The surface of interest on our target, a BP74 N-terminal domain-containing protein from Actinomadura, is a stretch of β-strand and the loops around it, where acidic side chains mix with aromatic and small nonpolar ones. The binder meant to cover it is a 65-residue miniprotein with two helices followed by two strands. Every structure and every verdict on binding here is computed, and none is measured.

Target sequence: MTPKTFFAGGAVALGLLLGSATSAIADTGAAPEDTQYVATFNVSGESYKVRLVDQDDIDQAEALLNGGSGPSIPNGKINWGVVDVNSPYQWSIDPNNFGFADATTEVCDGRPSYVDGPNWGAGYFCPWDAVITSLDPISH

Starting binder: SARRRRAFLLLLRLERLRRRYRRARERGDAEEARRAKREIEEVIRELLEVGAFELRPGGAVRIAQ

Each variant is made from the best design so far, called the incumbent, and compared with it. All changes are in the binder. The starting design, for which no reliable position on the target is predicted, is the first incumbent.

Is the version with R25K and I44K predicted to be a better binder than the incumbent?

Prediction: No, it is a poorer binder. Position 25 in the first helix stays positive, while position 44 in the second trades a hydrophobic side chain for a charged one. Neither design docks reliably, so contacts cannot explain the decline.

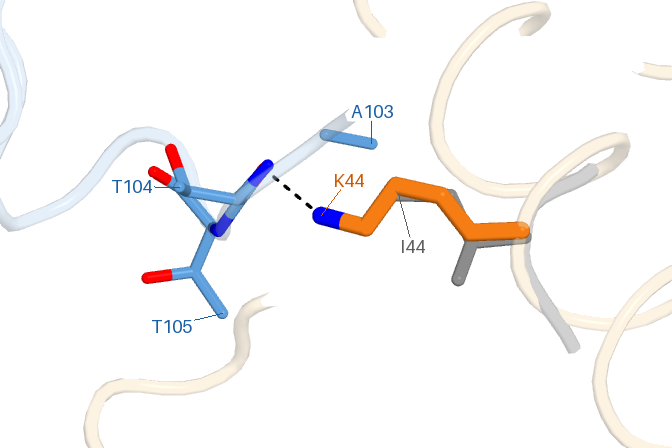
I44K is shown near the target's Ala103, Thr104 and Thr105, with the old side chain gray, the new one orange and target residues blue, as in all the close-ups. Only one of the repeated predictions is pictured each time, with dashes for its possible hydrogen bonds; the discussion ignores those that don't recur across predictions.

Would the E41N and V61W variant be expected to bind more weakly than the incumbent, or more strongly?

Prediction: Probably neither; they are roughly equal. The second helix loses a negative charge and the second strand gains a bulky aromatic ring, but the binder's placement remains uncertain.

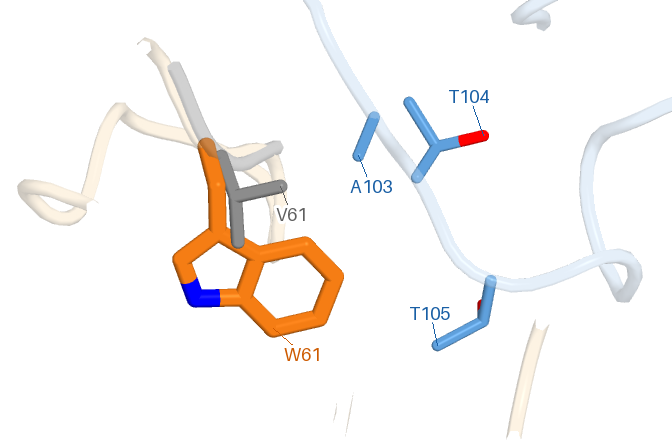
V61W is shown with the target's Ala103, Thr104 and Thr105.

Do R22V and R25Q leave the target bound more firmly in the model than the incumbent does?

Prediction: No, about as firmly. Replacing these arginines makes the first helix less positive, yet yields no dependable complex to inspect.

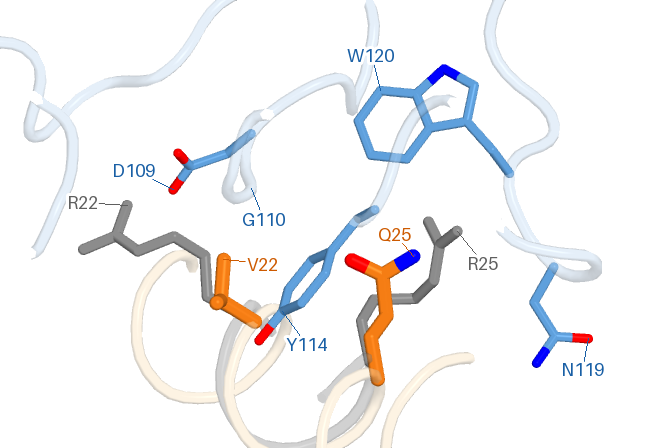
R22V and R25Q appear near the target's Asp109, Gly110 and Tyr114, with the old binder overlaid on the new pose.

Do L14V and E41K make a better predicted binder than the incumbent?

Prediction: No, the two are on par. This variant does take up a definite position, with its Val14, in the first helix, against the target's Trp128 and its Lys41 lacking a steady partner. That brings no clear advantage, so the starting design stays.

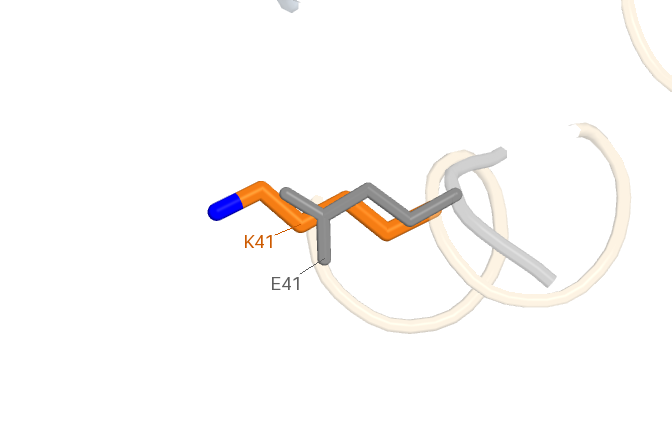
E41K is shown with the old binder overlaid on the new pose and no target residue near enough to draw.

Would R22A with K37R weaken or strengthen predicted binding?

Prediction: Probably neither. The first helix loses a long positive side chain, and the second exchanges one basic residue for another. Where the binder sits is still unresolved.

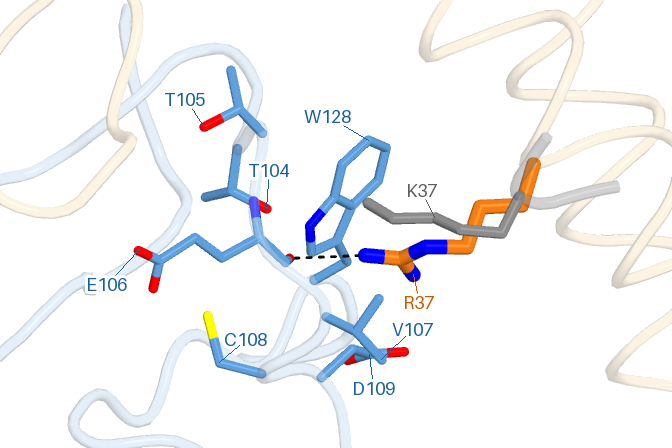
K37R is shown with the target's Thr104 through Asp109 and Trp128.

Is the target expected to be held more firmly after R25Q and I63P?

Prediction: No, less firmly. There are no trustworthy contacts to compare. Proline lacks a backbone NH and often disrupts strands, so it may suit the binder's second strand badly, though its effect is not separated from that of R25Q.

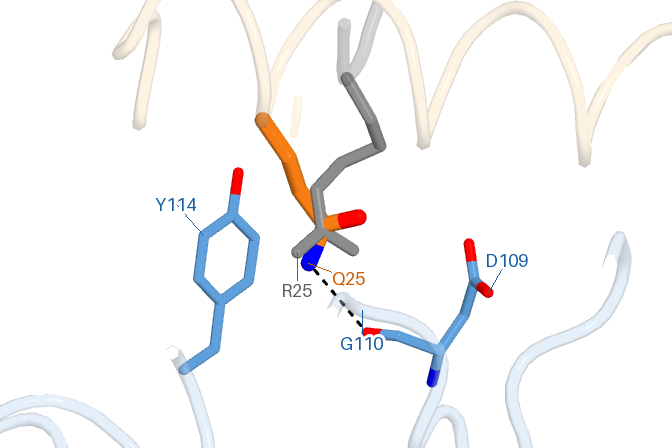
R25Q is shown with the target's Asp109, Gly110 and Tyr114.

Is the R18M and G58W version a better binder than the incumbent in the model?

Prediction: No, they are about level. Adding hydrophobic side chains to the first helix and the loop between the strands does not settle the binder anywhere in particular.

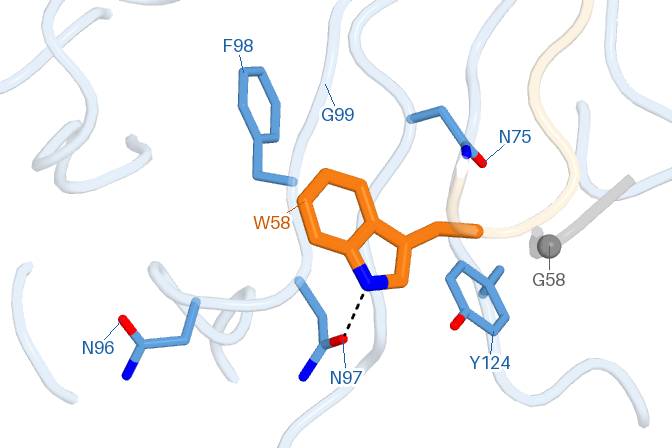
G58W is shown among target residues including Asn75, Phe98 and Tyr124.

Would the I44V and V61A variant be expected to bind more weakly or more strongly?

Prediction: More strongly, most likely. Both side chains shrink, and the previously unplaced binder now has a defined seat. Its Val44 rests on the target's Thr105, while its Ala61 lies against the target's Ala103 and forms backbone-to-backbone hydrogen bonds with that residue and Asp102.

Such bonds are how strands pair, and they need the main chains to come close. Smaller side chains may allow that approach, although neither change can be credited alone. Both are carried forward in the new incumbent.

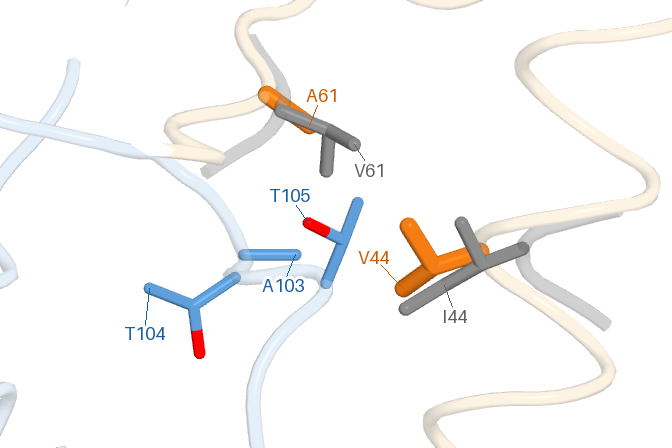
V61A and I44V are shown with the target's Ala103, Thr104 and Thr105.

Do Y21F and R62Y give a firmer predicted hold than this incumbent has?

Prediction: No, a less firm one. In the first helix, Tyr21 touches and hydrogen-bonds to the target's Asp109, whereas Phe21, without the hydroxyl, meets the target's Trp128. In the second strand, Arg62 leans on the target's Pro71 and bonds to its Phe100 backbone; Tyr62 instead bonds to the target's Asn75 and lies along Gly99 to Ala101.

The whole binder shifts, gaining salt bridges elsewhere but losing the backbone bonds from its Gly58 and Gly59 to the target's Asn75 and Thr105. The new charge pairs apparently fail to repay those losses.

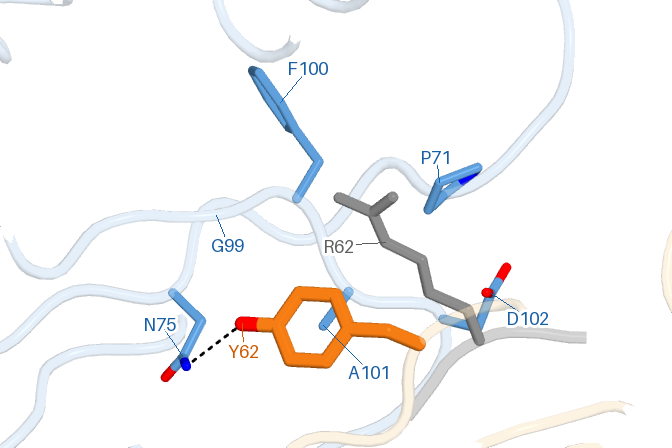
R62Y is shown with the target's Pro71, Asn75 and Gly99 through Asp102.

Is the version carrying G59M and R62N predicted to be the better binder?

Prediction: No, it is far poorer. In the incumbent, Gly59 pairs its backbone with the target's Thr105, and Arg62 reaches the target's Pro71 and Phe100. The variant no longer docks convincingly. Methionine may crowd the paired strands, asparagine may be too short to replace arginine, or both.

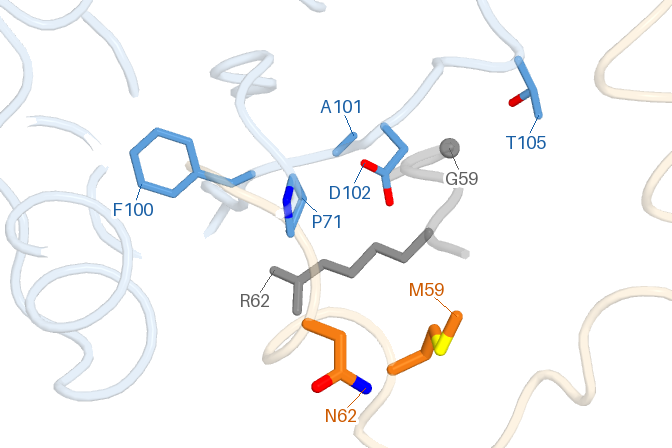
G59M and R62N, overlaid on the earlier pose, appear with target residues including Pro71, Phe100 and Thr105.

Would A60R with A61V make modelled binding weaker or stronger?

Prediction: Weaker, most likely. The binder's Ala60 touches the target's Ala101; Arg60 also reaches Asn75, Phe98 and Gly99 on the target, bonding to the Asn75 backbone. Val61 keeps the contacts of Ala61, while the binder's Tyr21 stops packing against the target's Asp109. These contacts do not clearly explain the decline, but they show that touching more residues need not help.

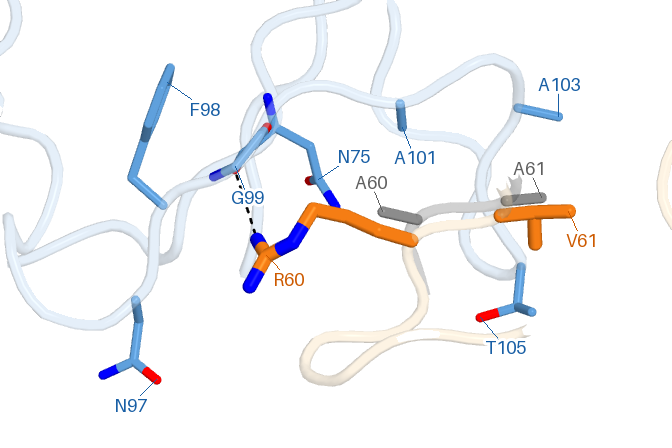
A60R and A61V are shown with target residues including Asn75, Ala101 and Ala103.

Do F53Q and R62A leave the target more firmly bound in the model?

Prediction: No, far less firmly. Phe53, in the binder's first strand, covers the target's Ala103, a nonpolar contact to which glutamine is less suited. Alanine at 62 has neither arginine's reach toward the target's Pro71 nor a side-chain donor for its Phe100 backbone. Either loss could explain why the variant has no dependable placement.

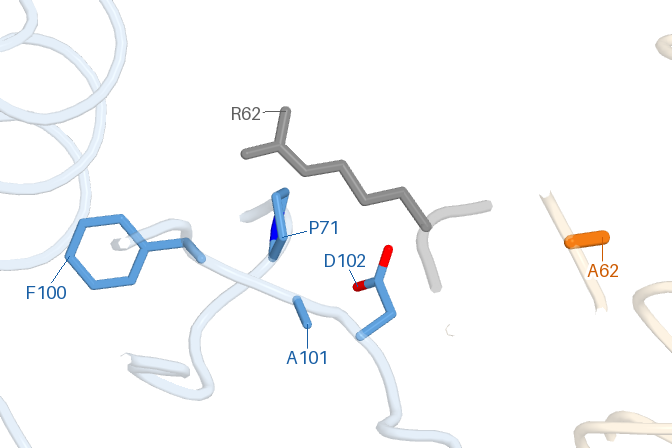
R62A, overlaid on the earlier pose, appears with the target's Pro71 and Phe100 through Asp102.

Is the E41D and G58S version expected to outdo the incumbent as a binder?

Prediction: No, it is much poorer. The incumbent's Glu41 only grazes the target's Glu106 and Val107, while its Gly58 backbone bonds to the target's Asn75. The variant's position becomes uncertain. Glycine permits turns that other residues find strained, so serine may distort the loop, though the shorter acid at 41 could also contribute.

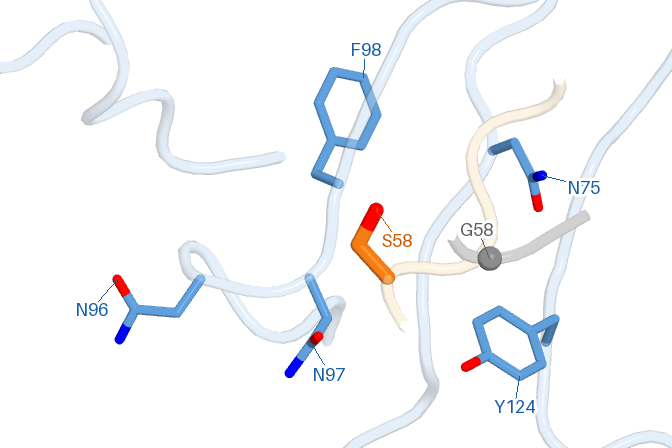
G58S is shown with target residues including Asn75, Asn97 and Tyr124.

Would the V44R and I63V variant have weaker or stronger predicted binding?

Prediction: Far weaker, most likely. The incumbent's Val44 sits against the target's Thr105, and its Ile63 both touches the target's Asp102 and bonds to it through the backbone. No reliable complex survives the changes. A long, charged arginine plausibly fits badly at 44, echoing the variant with lysine there, but each came with another change.

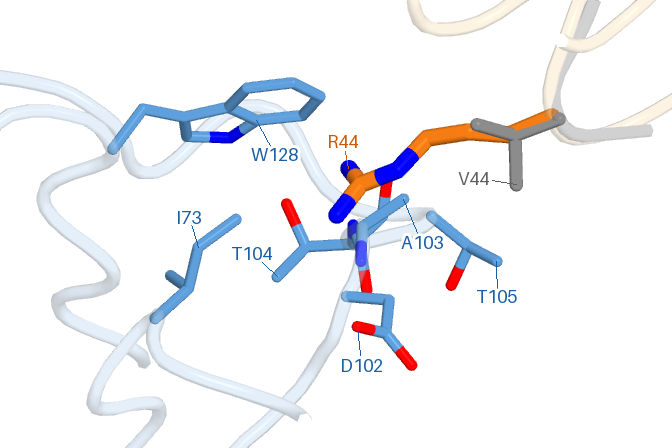
V44R, overlaid on the earlier pose, appears with target residues including Ala103, Thr105 and Trp128.

Are Y21F and R25Q together expected to hold the target more firmly than the incumbent does?

Prediction: Yes, far more firmly. Beforehand, the binder's Tyr21 and Arg25 both engage the target's Asp109, by a hydrogen bond and a salt bridge respectively. Now Phe21 lies on the target's Val107, and Gln25 bonds to the Asp109 backbone while resting against the target's Tyr114. The binder's Gly59 gives up a hydrogen bond to the target's Thr105, though their backbones stay paired.

A nonpolar ring on valine and a neutral amide at the backbone may suit this loop better. Each change has appeared before without benefit, with other partners, so context seems to matter. This variant becomes the incumbent.

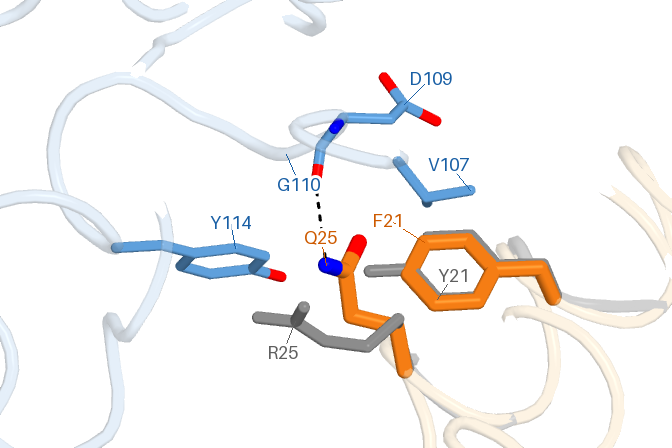
R25Q and Y21F appear with the target's Val107, Asp109, Gly110 and Tyr114, with the old binder overlaid on the new pose.

Do F21V and Q25I produce a better predicted binder than this incumbent?

Prediction: No, a far poorer one. Val21 loses the ring's contact with the target's Val107 and finds no steady substitute. Ile25 cannot make glutamine's side-chain hydrogen bond and merely brushes the target's Asp109, Arg111 and Asp129. The binder's Ile40 and Val44 also come away from the target's Val107 and Thr105. Being hydrophobic appears insufficient without suitable reach and bonding groups.

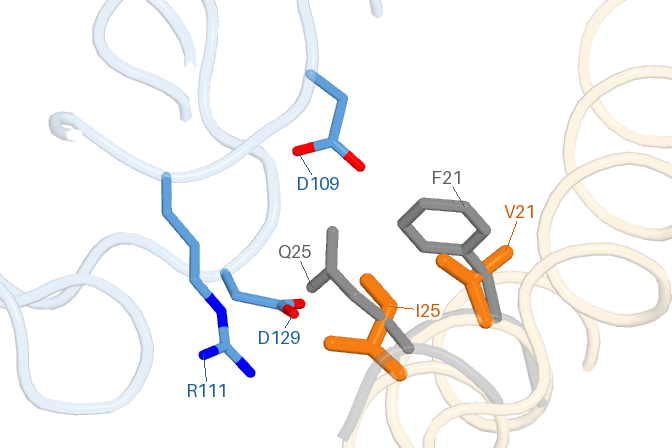
Q25I and F21V appear with the target's Asp109, Arg111 and Asp129, with the old binder overlaid on the new pose.

Would F8A with E26D be expected to bind more weakly or more strongly?

Prediction: More strongly, most likely. In the first helix, Glu26 scarcely meets the target's Arg111 and Tyr114, whereas Asp26 forms a salt bridge with the former and a hydrogen bond with the latter. The binder's Arg22 also gains packing and a hydrogen bond at the target's Gly110 backbone.

The shorter acid seems to place its charge better. Position 8 has no lasting target contact as either residue, although an indirect effect remains possible. Both changes pass into the new incumbent.

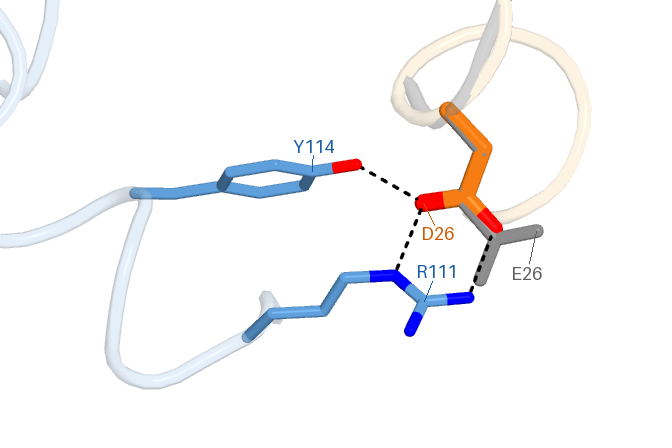
E26D appears with the target's Arg111 and Tyr114, with the old binder overlaid on the new pose.

Do R22L and K37V tighten the modelled hold on the target?

Prediction: No, they loosen it greatly. Despite lying near the target's positive Arg111, the binder's Arg22 forms salt bridges with the target's Asp109 and Asp129 and hydrogen bonds with its Ser44 and Gly110 backbone. Leu22 only skims Asp129, and the binder's Gln25 loses its bond to the Asp109 backbone. Since position 37 touches the target's Val107 as either lysine or valine, the lost polar network is the likelier cause.

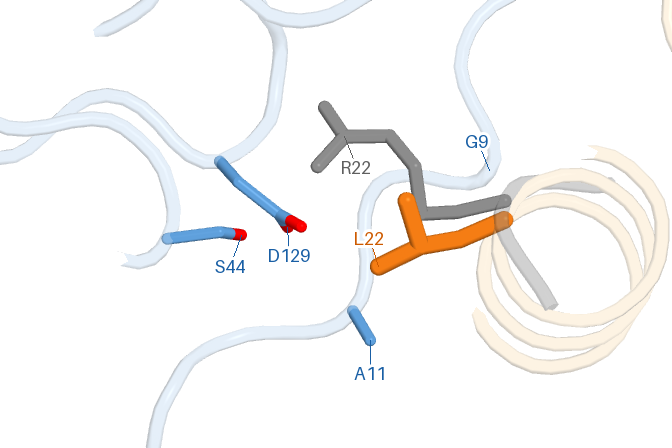
R22L appears with target residues including Ser44 and Asp129, with the old binder overlaid on the new pose.

Is the D26R and K37R version predicted to be a better binder than the incumbent?

Prediction: No, it is far poorer. The incumbent's Asp26 pairs with the target's Arg111, and its Lys37 rests on the target's Val107; the variant cannot be placed with confidence. Reversing the charge at 26 probably turns attraction into repulsion, though the larger side chain at 37 may share the blame.

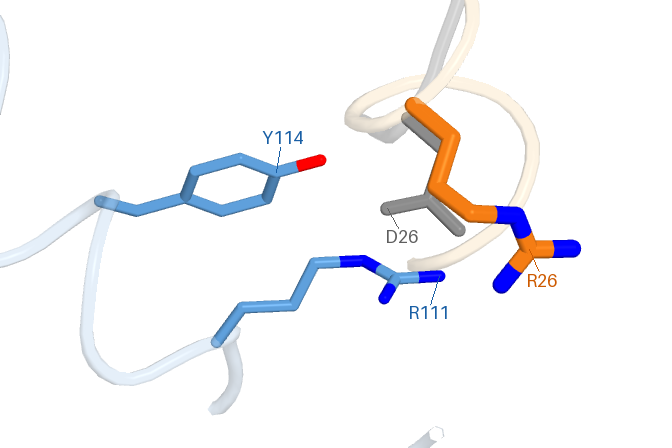
D26R, overlaid on the earlier pose, appears with the target's Arg111 and Tyr114.

The best design overall carries F8A, Y21F, R25Q, E26D, I44V and V61A. It is predicted to bind far better than the start, and its interface is modelled with confidence.

Final binder: SARRRRAALLLLRLERLRRRFRRAQDRGDAEEARRAKREIEEVVRELLEVGAFELRPGGAARIAQ

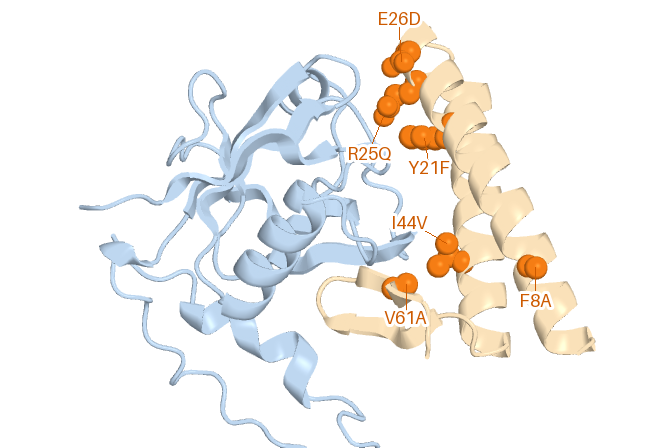
The whole final complex is shown with the target pale blue, the binder pale orange and the side chains that differ from the start as orange spheres.

For this target, the predictions favor a binder strand that pairs closely with the target's Asp102 to Thr105, using the backbones of binder residues Gly59, Ala61 and Ile63. They favor small residues from binder position 58 to 61, flanked by an aromatic Phe53 over the target's Ala103 and a long Arg62 reaching its Pro71 and Phe100.

On the helices, they favor nonpolar surface of fitting size: the binder's Val44 on the target's Thr105, its Phe21 and Ile40 on the target's Val107, and its Leu14 and the long Arg18 side chain on the target's Trp128. Beside that patch they favor matched polar groups, with the binder's Arg22 between the target's Asp109 and Asp129, its Gln25 at the Asp109 backbone, and its Asp26 facing the target's Arg111 and Tyr114.

Because the changes come in pairs, each single preference is an inference. With that caution, the predictions argue against adding bulk at binder positions 58 to 61, putting proline in the pairing strand, placing a long positive side chain at 44 or 26, shrinking the ring at 21, and stripping the hydrogen-bonding side chains from 22, 25 or 62.